This site asks a binder to satisfy several kinds of chemistry at once: exposed proline and leucine side chains, neighbouring charges of opposite sign, and a strand with backbone groups open to hydrogen bonding. The target is a uracil-DNA glycosylase family protein from Micrococcales, and the binder is a nanobody. All structures and effects on binding described here are computed, not measured.

Target sequence: MRQQGWQPLYTASANARIVVIGQAPGRRAQSSGVPWDDASGKNLIDWLGVTEEQFRNPNLFSLLPMDFYYPGAGRSGDLPPRKGFADRWHPPLLALMPDIRLTLLIGRYAQMRYLPSARHDTLTDTVRNYRRFMPQQFPLVHPSPLNFRWKTKNPWFATDVLPELRTHVRAALDYTVTRELSTQSGRNPEHPDRECENR

Starting nanobody: EVQLVESGGGLVQAGGSLRLSCAASGFTDSVQRYDWYRQAPGKQRVVVASIRNDGIILYSNSVKGRFTISRDNAKNTVYLQMNSLKPEDTAVYYCAALVFSTDLLFPYLYWGQGTQVTVSS

The predicted pose of the binder on its target:
Amino acid sequence: MRQQGWQPLYTASANARIVVIGQAPGRRAQSSGVPWDDASGKNLIDWLGVTEEQFRNPNLFSLLPMDFYYPGAGRSGDLPPRKGFADRWHPPLLALMPDIRLTLLIGRYAQMRYLPSARHDTLTDTVRNYRRFMPQQFPLVHPSPLNFRWKTKNPWFATDVLPELRTHVRAALDYTVTRELSTQSGRNPEHPDRECENR
Amino acid sequence: EVQLVESGGGLVQAGGSLRLSCAASGFTDSVQRYDWYRQAPGKQRVVVASIRNDGIILYSNSVKGRFTISRDNAKNTVYLQMNSLKPEDTAVYYCAALVFSTDLLFPYLYWGQGTQVTVSS
């Protein structure tokens, strides 16, 4: 969206198993054109317990931030994602990804949009109580290296939240795909074959 | 009112079989996918099998070859045939249905109340 020929930073595929809803691209990620191509992305990959190749595979991970562009710098950090951006762009993309098993909600903006029952809770309490939203949704704090003080104050994140996150990420990715068998015995006219044999 | 009602759980000896059923009713939007989840004591729910409206089936590797998911669209019922059961399969089994909620504008997973499966050695 910026005038310098920036591209929207998101990935989506009908085969994605996990969707990562973050706040917005950082400046470095926007400049490189690669989602999560910064120190926060390296930390996130480590938290998830996956390889970079898996994280970058759109048939495993859809990367779907609340704003697809770096929003610019504010007085004390980056500007917030644009209002209404996710409301316009997330629904058509999410509707096309029926294999999503796990939705990662990183930070306050994603959690306010997708965890309405936690709207009155702090970010810390929402993340501490992640079991409330399982197995479909998993709230996280931002993986920025600058968030080290919060992690020091909240050691349960490393000892409880991250091991459970890794278990669910692994479970979401550990599948064998096959096809439903056709039910063509007798060719009953009142029950037409609903499955094409070439599917 | 959307409902998913599981049945067919029970106590079975290792090596035995059970067939779970999930009767679906009250859906106004098309169900994109049905899932079977299980929750072992002290663990979180994990998916074991799924069937999409287009006939694509997924199995977790822990149950592949032993469990078979199927559906009967005329009855709005999804089945899980569980063969060669092991004590580690002991869990509450939940049916779930994924619908893109037109009210909330995101995918929503509806849940049944669960049925207990206990596999003794």

Numbering is sequential along each chain, not by an antibody scheme. Each design is built on and compared with the best so far, called the reference.

## Design 1

With p.Ile57Gln in CDR2, predicted binding is essentially unchanged, and isoleucine stays. Glutamine keeps the main-chain hydrogen bond to target Thr178, which needs no particular side chain, but gives up the packing against target Glu180.

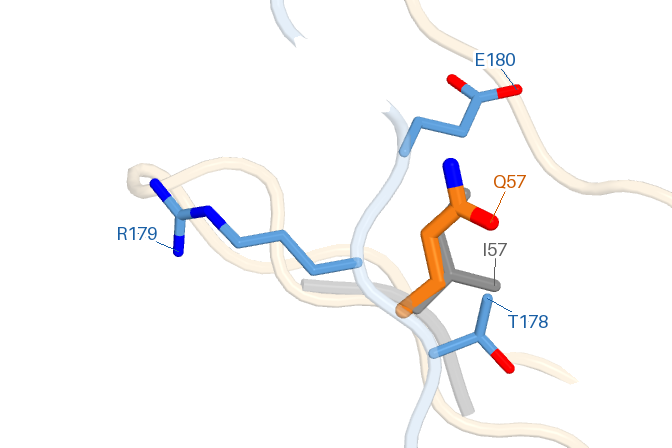
Position 57 in p.Ile57Gln, with the old side chain gray, the new one orange, and target Thr178, Arg179 and Glu180 blue. Each close-up shows one of several predicted models, with close polar atoms joined by dashes; only those that persist from model to model count as bonds in the text.

## Design 2

The pair p.Ile57Leu/p.Leu105Gly improves predicted binding and becomes the reference. Leu57 retains isoleucine's contacts and also reaches target Arg179. In CDR3, Leu105 rests on target Pro91, whereas Gly105 only grazes the surface, and binder Leu104 gains a backbone hydrogen bond to target Arg113. Glycine may let the loop settle closer, but neither replacement is tested alone.

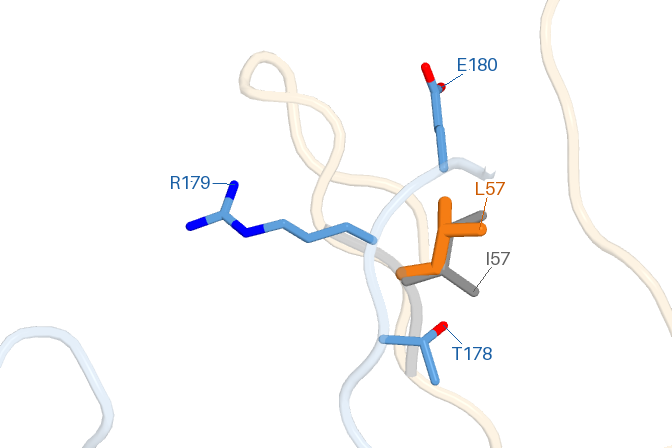
The p.Ile57Leu replacement beside target Thr178, Arg179 and Glu180.

## Design 3

The CDR2 variant p.Arg52Tyr is expected to be a much weaker binder. Arg52 lies against target Asp99 and forms a salt bridge that neutral tyrosine cannot supply. That loss is a plausible cause, although the variant cannot be placed reliably on the target.

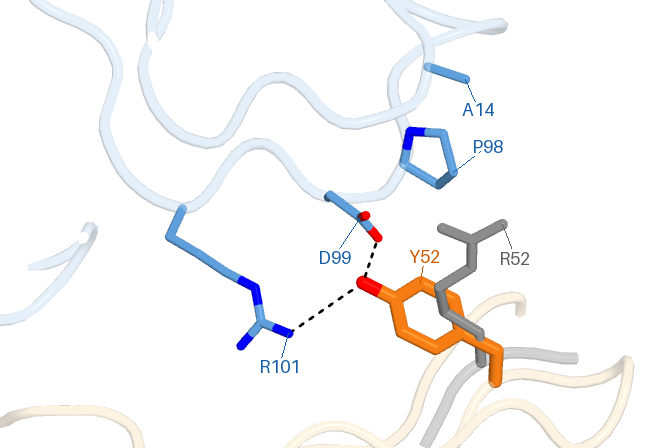
The p.Arg52Tyr replacement with target Pro98, Asp99 and Arg101.

## Design 4

Predicted binding is reduced by p.Asp35Glu in CDR1. Both acids pair with target Arg101, but CDR2 loses packing on target Asp99 and Arg179, along with the backbone bond from binder Gly55 to target Glu180. The extra methylene may preserve the salt bridge at the cost of shifting the binder.

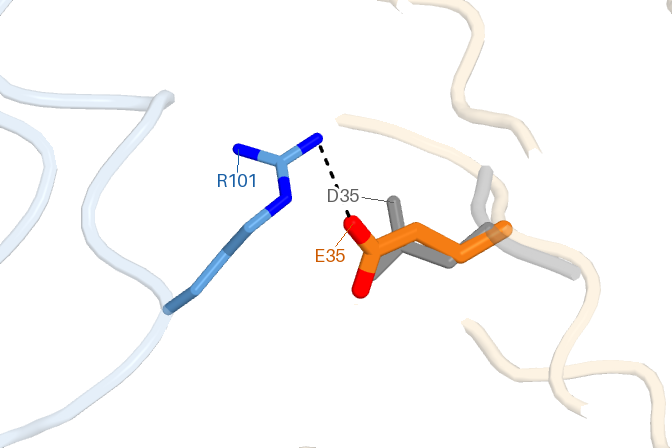
The p.Asp35Glu replacement beside target Arg101.

## Design 5

Combining p.Leu58Phe/p.Phe106Tyr/p.Pro107Tyr yields a stronger predicted binder and a new reference. In CDR2, Phe58 adds target Asp99 to leucine's contacts with target Tyr175 and Val177. In CDR3, either ring at 106 lies on target Tyr114. Tyr107 extends proline's packing from target Leu94 to Ala95 and Pro98, and exchanges a backbone bond to target Gln136 for a hydrogen bond to the Ala95 backbone.

Binder Gln32 and Arg33 lose hydrogen bonds to target Ala95 and Ile100, respectively. Broader aromatic packing may outweigh these losses, though the credit belongs to the set.

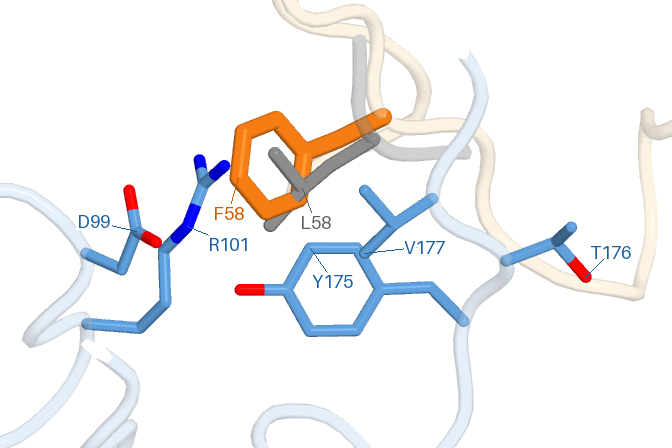
The p.Leu58Phe replacement among target Asp99, Arg101, Tyr175 and Val177.

## Design 6

By the model, p.Arg52Pro/p.Leu109Gly is far less likely to bind. No dependable complex emerges. The replacements remove the charge that pairs with target Asp99 and the CDR3 side chain that covers target Gln136, and either could also disturb its loop's shape.

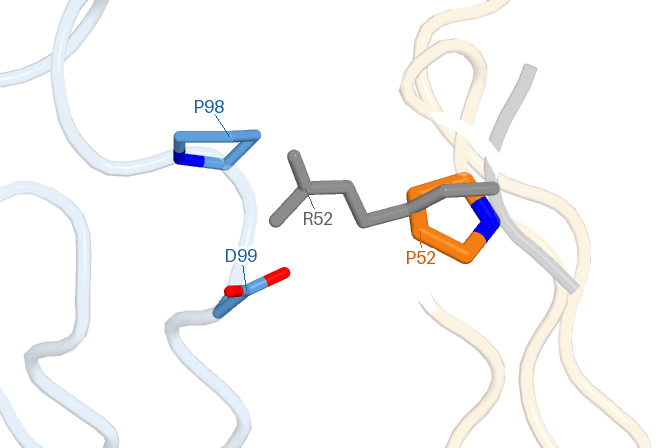
The p.Arg52Pro replacement near target Pro98 and Asp99.

## Design 7

The CDR2 replacement p.Asn53Ser leaves predicted binding about the same and is not kept. Neither small polar side chain touches the target consistently.

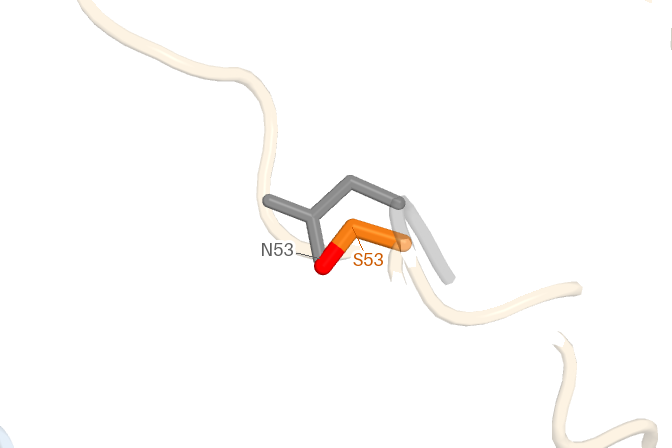
The p.Asn53Ser replacement, with no target residue near enough to draw.

## Design 8

In CDR3, p.Ser101Arg makes little difference to predicted binding, so the reference stands. Neither residue at binder position 101 holds a target contact, leaving the added charge without a partner across the interface.

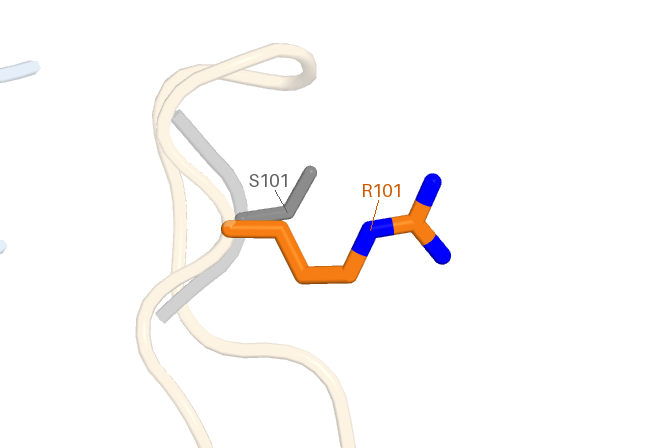
The binder's p.Ser101Arg replacement, with no target residue in range.

## Design 9

Predicted binding falls sharply with p.Ser50Glu in CDR2. Serine's hydrogen bond to target Arg101 becomes a salt bridge, but binder Asp35 loses its own bridge to that arginine, and binder Arg33 loses contacts with target Pro98 and Arg101. The larger acid appears to displace an existing network, and new contacts by binder Gln32 and Leu109 do not compensate.

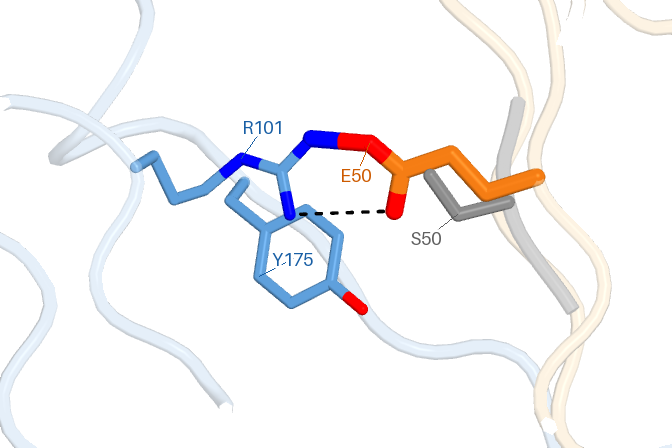
The p.Ser50Glu replacement with target Arg101 and Tyr175.

## Design 10

A nanobody carrying p.Thr102Ser is expected to bind about as well as the reference, which is retained. This CDR3 position makes no lasting target contact with or without threonine's methyl group.

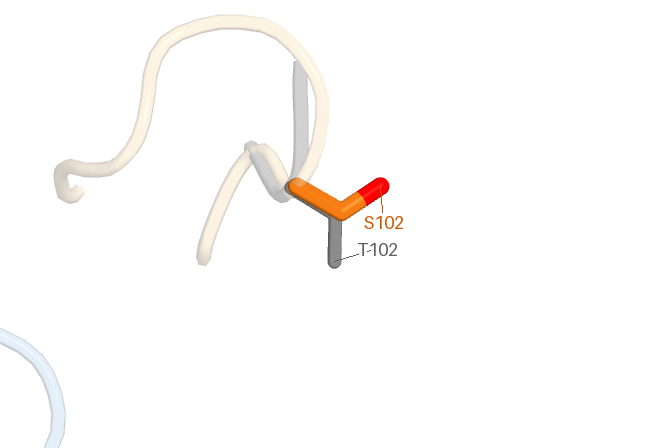
The p.Thr102Ser replacement, too far from target residues for any to appear.

## Design 11

Introducing p.Gly105Tyr greatly reduces predicted binding. Glycine only brushes target Pro91, Leu94 and Arg113, whereas tyrosine packs against Pro91, and binder Tyr106 gains a hydrogen bond to target Gln137. These gains do not explain the result; the loop may need glycine's small size or backbone freedom.

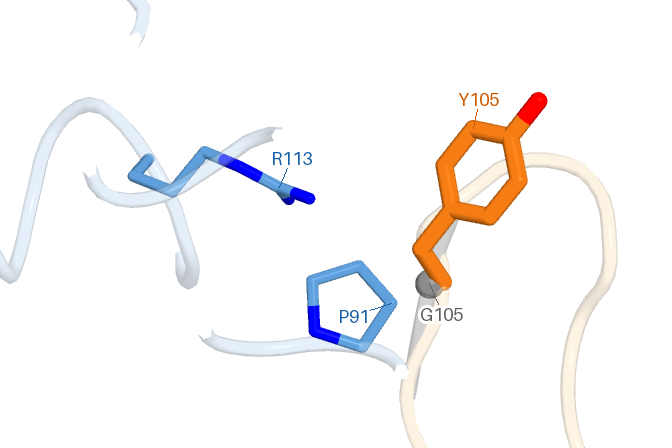
The p.Gly105Tyr replacement near target Pro91 and Arg113.

## Design 12

The double replacement p.Tyr59Asn/p.Phe100Asn gives a weaker predicted binder. In CDR2, Asn59 preserves the main-chain bond to target Thr176, and nearby binder Asn61 gains one to target Asp174. In CDR3, Asn100 abandons phenylalanine's packing on target Pro91 and Ala95. Losing that nonpolar cover is a likely cause, though it is not isolated.

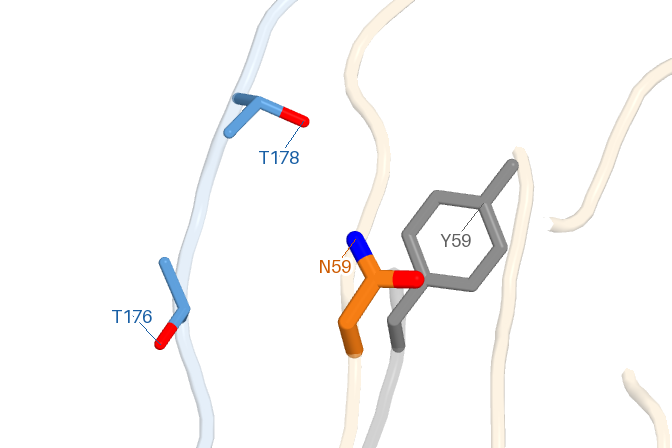
The p.Tyr59Asn replacement beside target Thr176 and Thr178.

## Design 13

Predicted binding holds roughly level with p.Gln32Arg/p.Asn53Ser, and neither is adopted. In CDR1, Arg32 reaches target Pro98 where glutamine has no stable contact, apparently to little benefit. Binder position 53 remains disengaged.

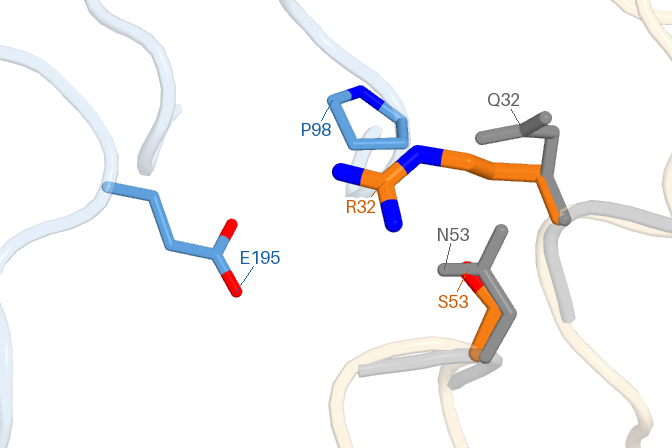
The p.Gln32Arg/p.Asn53Ser replacements with target Pro98 and Glu195.

## Design 14

The model makes p.Leu57Asp much less likely to bind. Leucine bonds through its backbone to target Thr178 and rests against target Glu180. Aspartate would put a negative charge near that glutamate, but repulsion remains an inference because the variant's placement is uncertain.

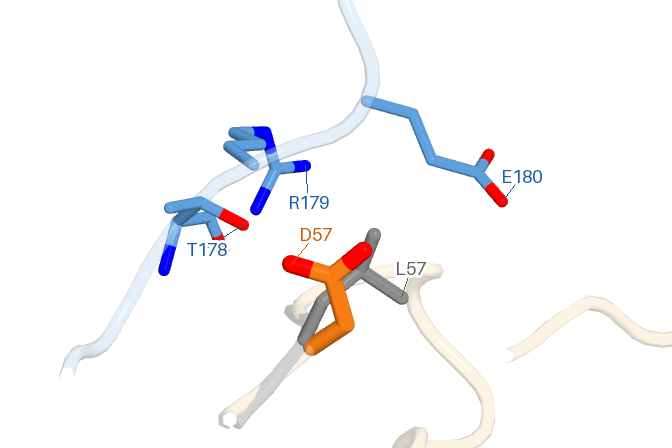
The p.Leu57Asp variant laid onto the reference pose, with target Thr178, Arg179 and Glu180.

## Design 15

With p.Ser50Glu/p.Asp54Gln, predicted binding is strongly reduced. Glu50 pairs with target Arg101 and hydrogen bonds to target Tyr175, yet binder Asp35 again loses its salt bridge, and binder Arg33 and Phe58 lose packing. Gln54 lacks aspartate's backbone bond to target Arg179. Design 9 suggests that Glu50 alone could account for a large loss.

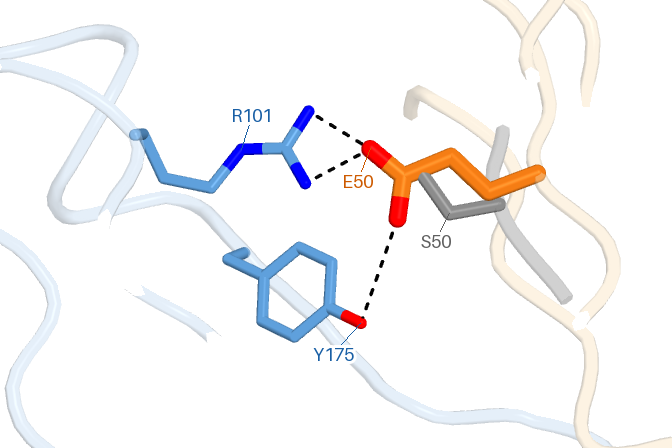
The p.Ser50Glu replacement beside target Arg101 and Tyr175.

## Design 16

A far weaker binder is expected from p.Leu109Ile. Both isomers pack against target Gln136, so the contacts offer no explanation. Isoleucine's branching next to the backbone may suit this part of CDR3 poorly.

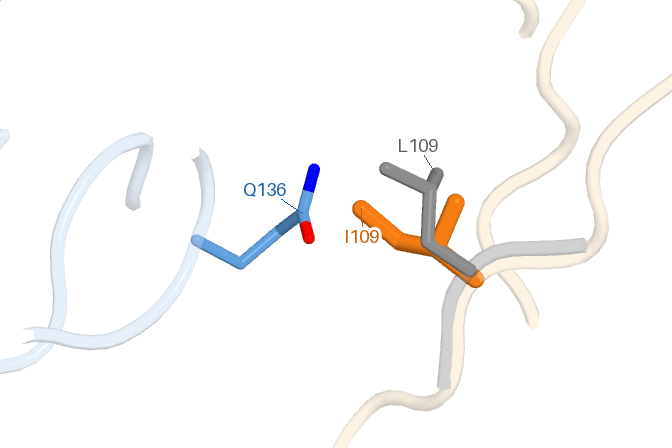
The p.Leu109Ile replacement against target Gln136.

## Design 17

Together, p.Gln32Arg/p.Ser101Arg/p.Thr102Ser leave predicted binding effectively unchanged and are not carried forward. Arg32 again meets target Pro98, while binder positions 101 and 102 still find no steady partner.

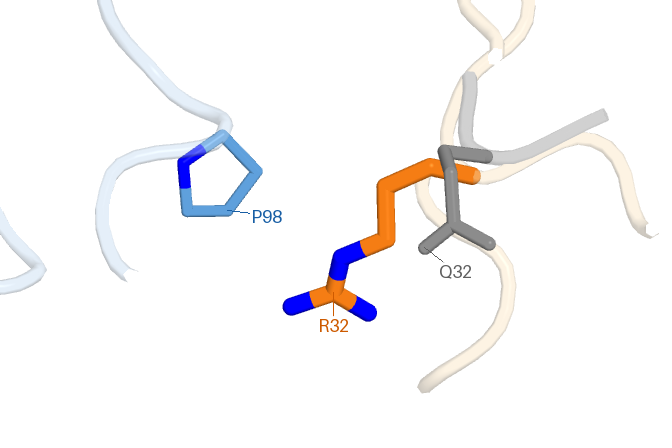
The p.Gln32Arg replacement next to target Pro98.

## Design 18

Predicted binding is improved by p.Thr28Val in CDR1, which becomes the reference. Neither residue contacts the target steadily, but framework Asn61 gains a main-chain bond to target Asp174. Exchanging a hydroxyl for a methyl presumably acts indirectly, and the contacts do not show how.

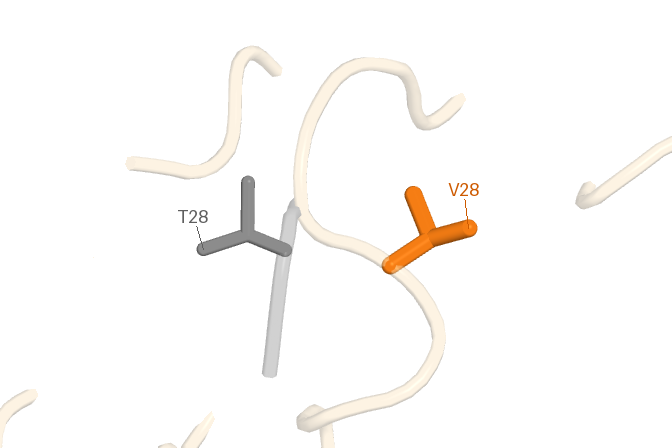
The p.Thr28Val replacement, with the old binder laid onto the new pose and no target residue close enough to draw.

## What the predictions favor

Design 18 is the best overall and is expected to bind far more strongly than the starting nanobody. It carries p.Thr28Val/p.Ile57Leu/p.Leu58Phe/p.Leu105Gly/p.Phe106Tyr/p.Pro107Tyr.

Final sequence: EVQLVESGGGLVQAGGSLRLSCAASGFVDSVQRYDWYRQAPGKQRVVVASIRNDGILFYSNSVKGRFTISRDNAKNTVYLQMNSLKPEDTAVYYCAALVFSTDLGYYYLYWGQGTQVTVSS

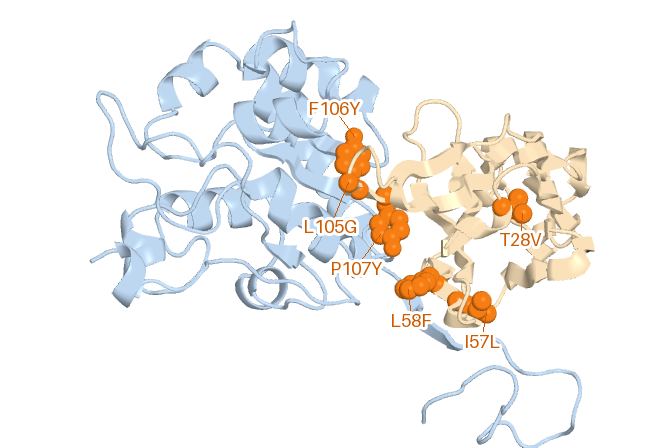
The final complex, with the target pale blue, the binder pale orange, and side chains that differ from the start as orange spheres.

The predictions favor a CDR2 that pairs its backbone at 55, 57 and 59 with the target segment from Thr176 to Glu180, supported by nonpolar Leu57 and aromatic Phe58. The target's charges call for closely fitted partners: binder Arg52 for target Asp99, and short Asp35 with small, neutral Ser50 for target Arg101. In CDR3, the favored arrangement spreads the rings of Phe100 and Tyr107 over target Pro91, Leu94, Ala95 and Pro98, with glycine at 105 and leucine at 109. Valine is preferred to threonine at binder position 28, while 32, 53, 101 and 102 tolerate the replacements tried.

By the model, a binder should avoid an acid at 50 or 57, a longer acid at 35, loss of Arg52, a bulky ring at 105, isoleucine at 109, and probably loss of the ring at 100. A new salt bridge or hydrogen bond is not enough by itself, particularly when it displaces one already in place.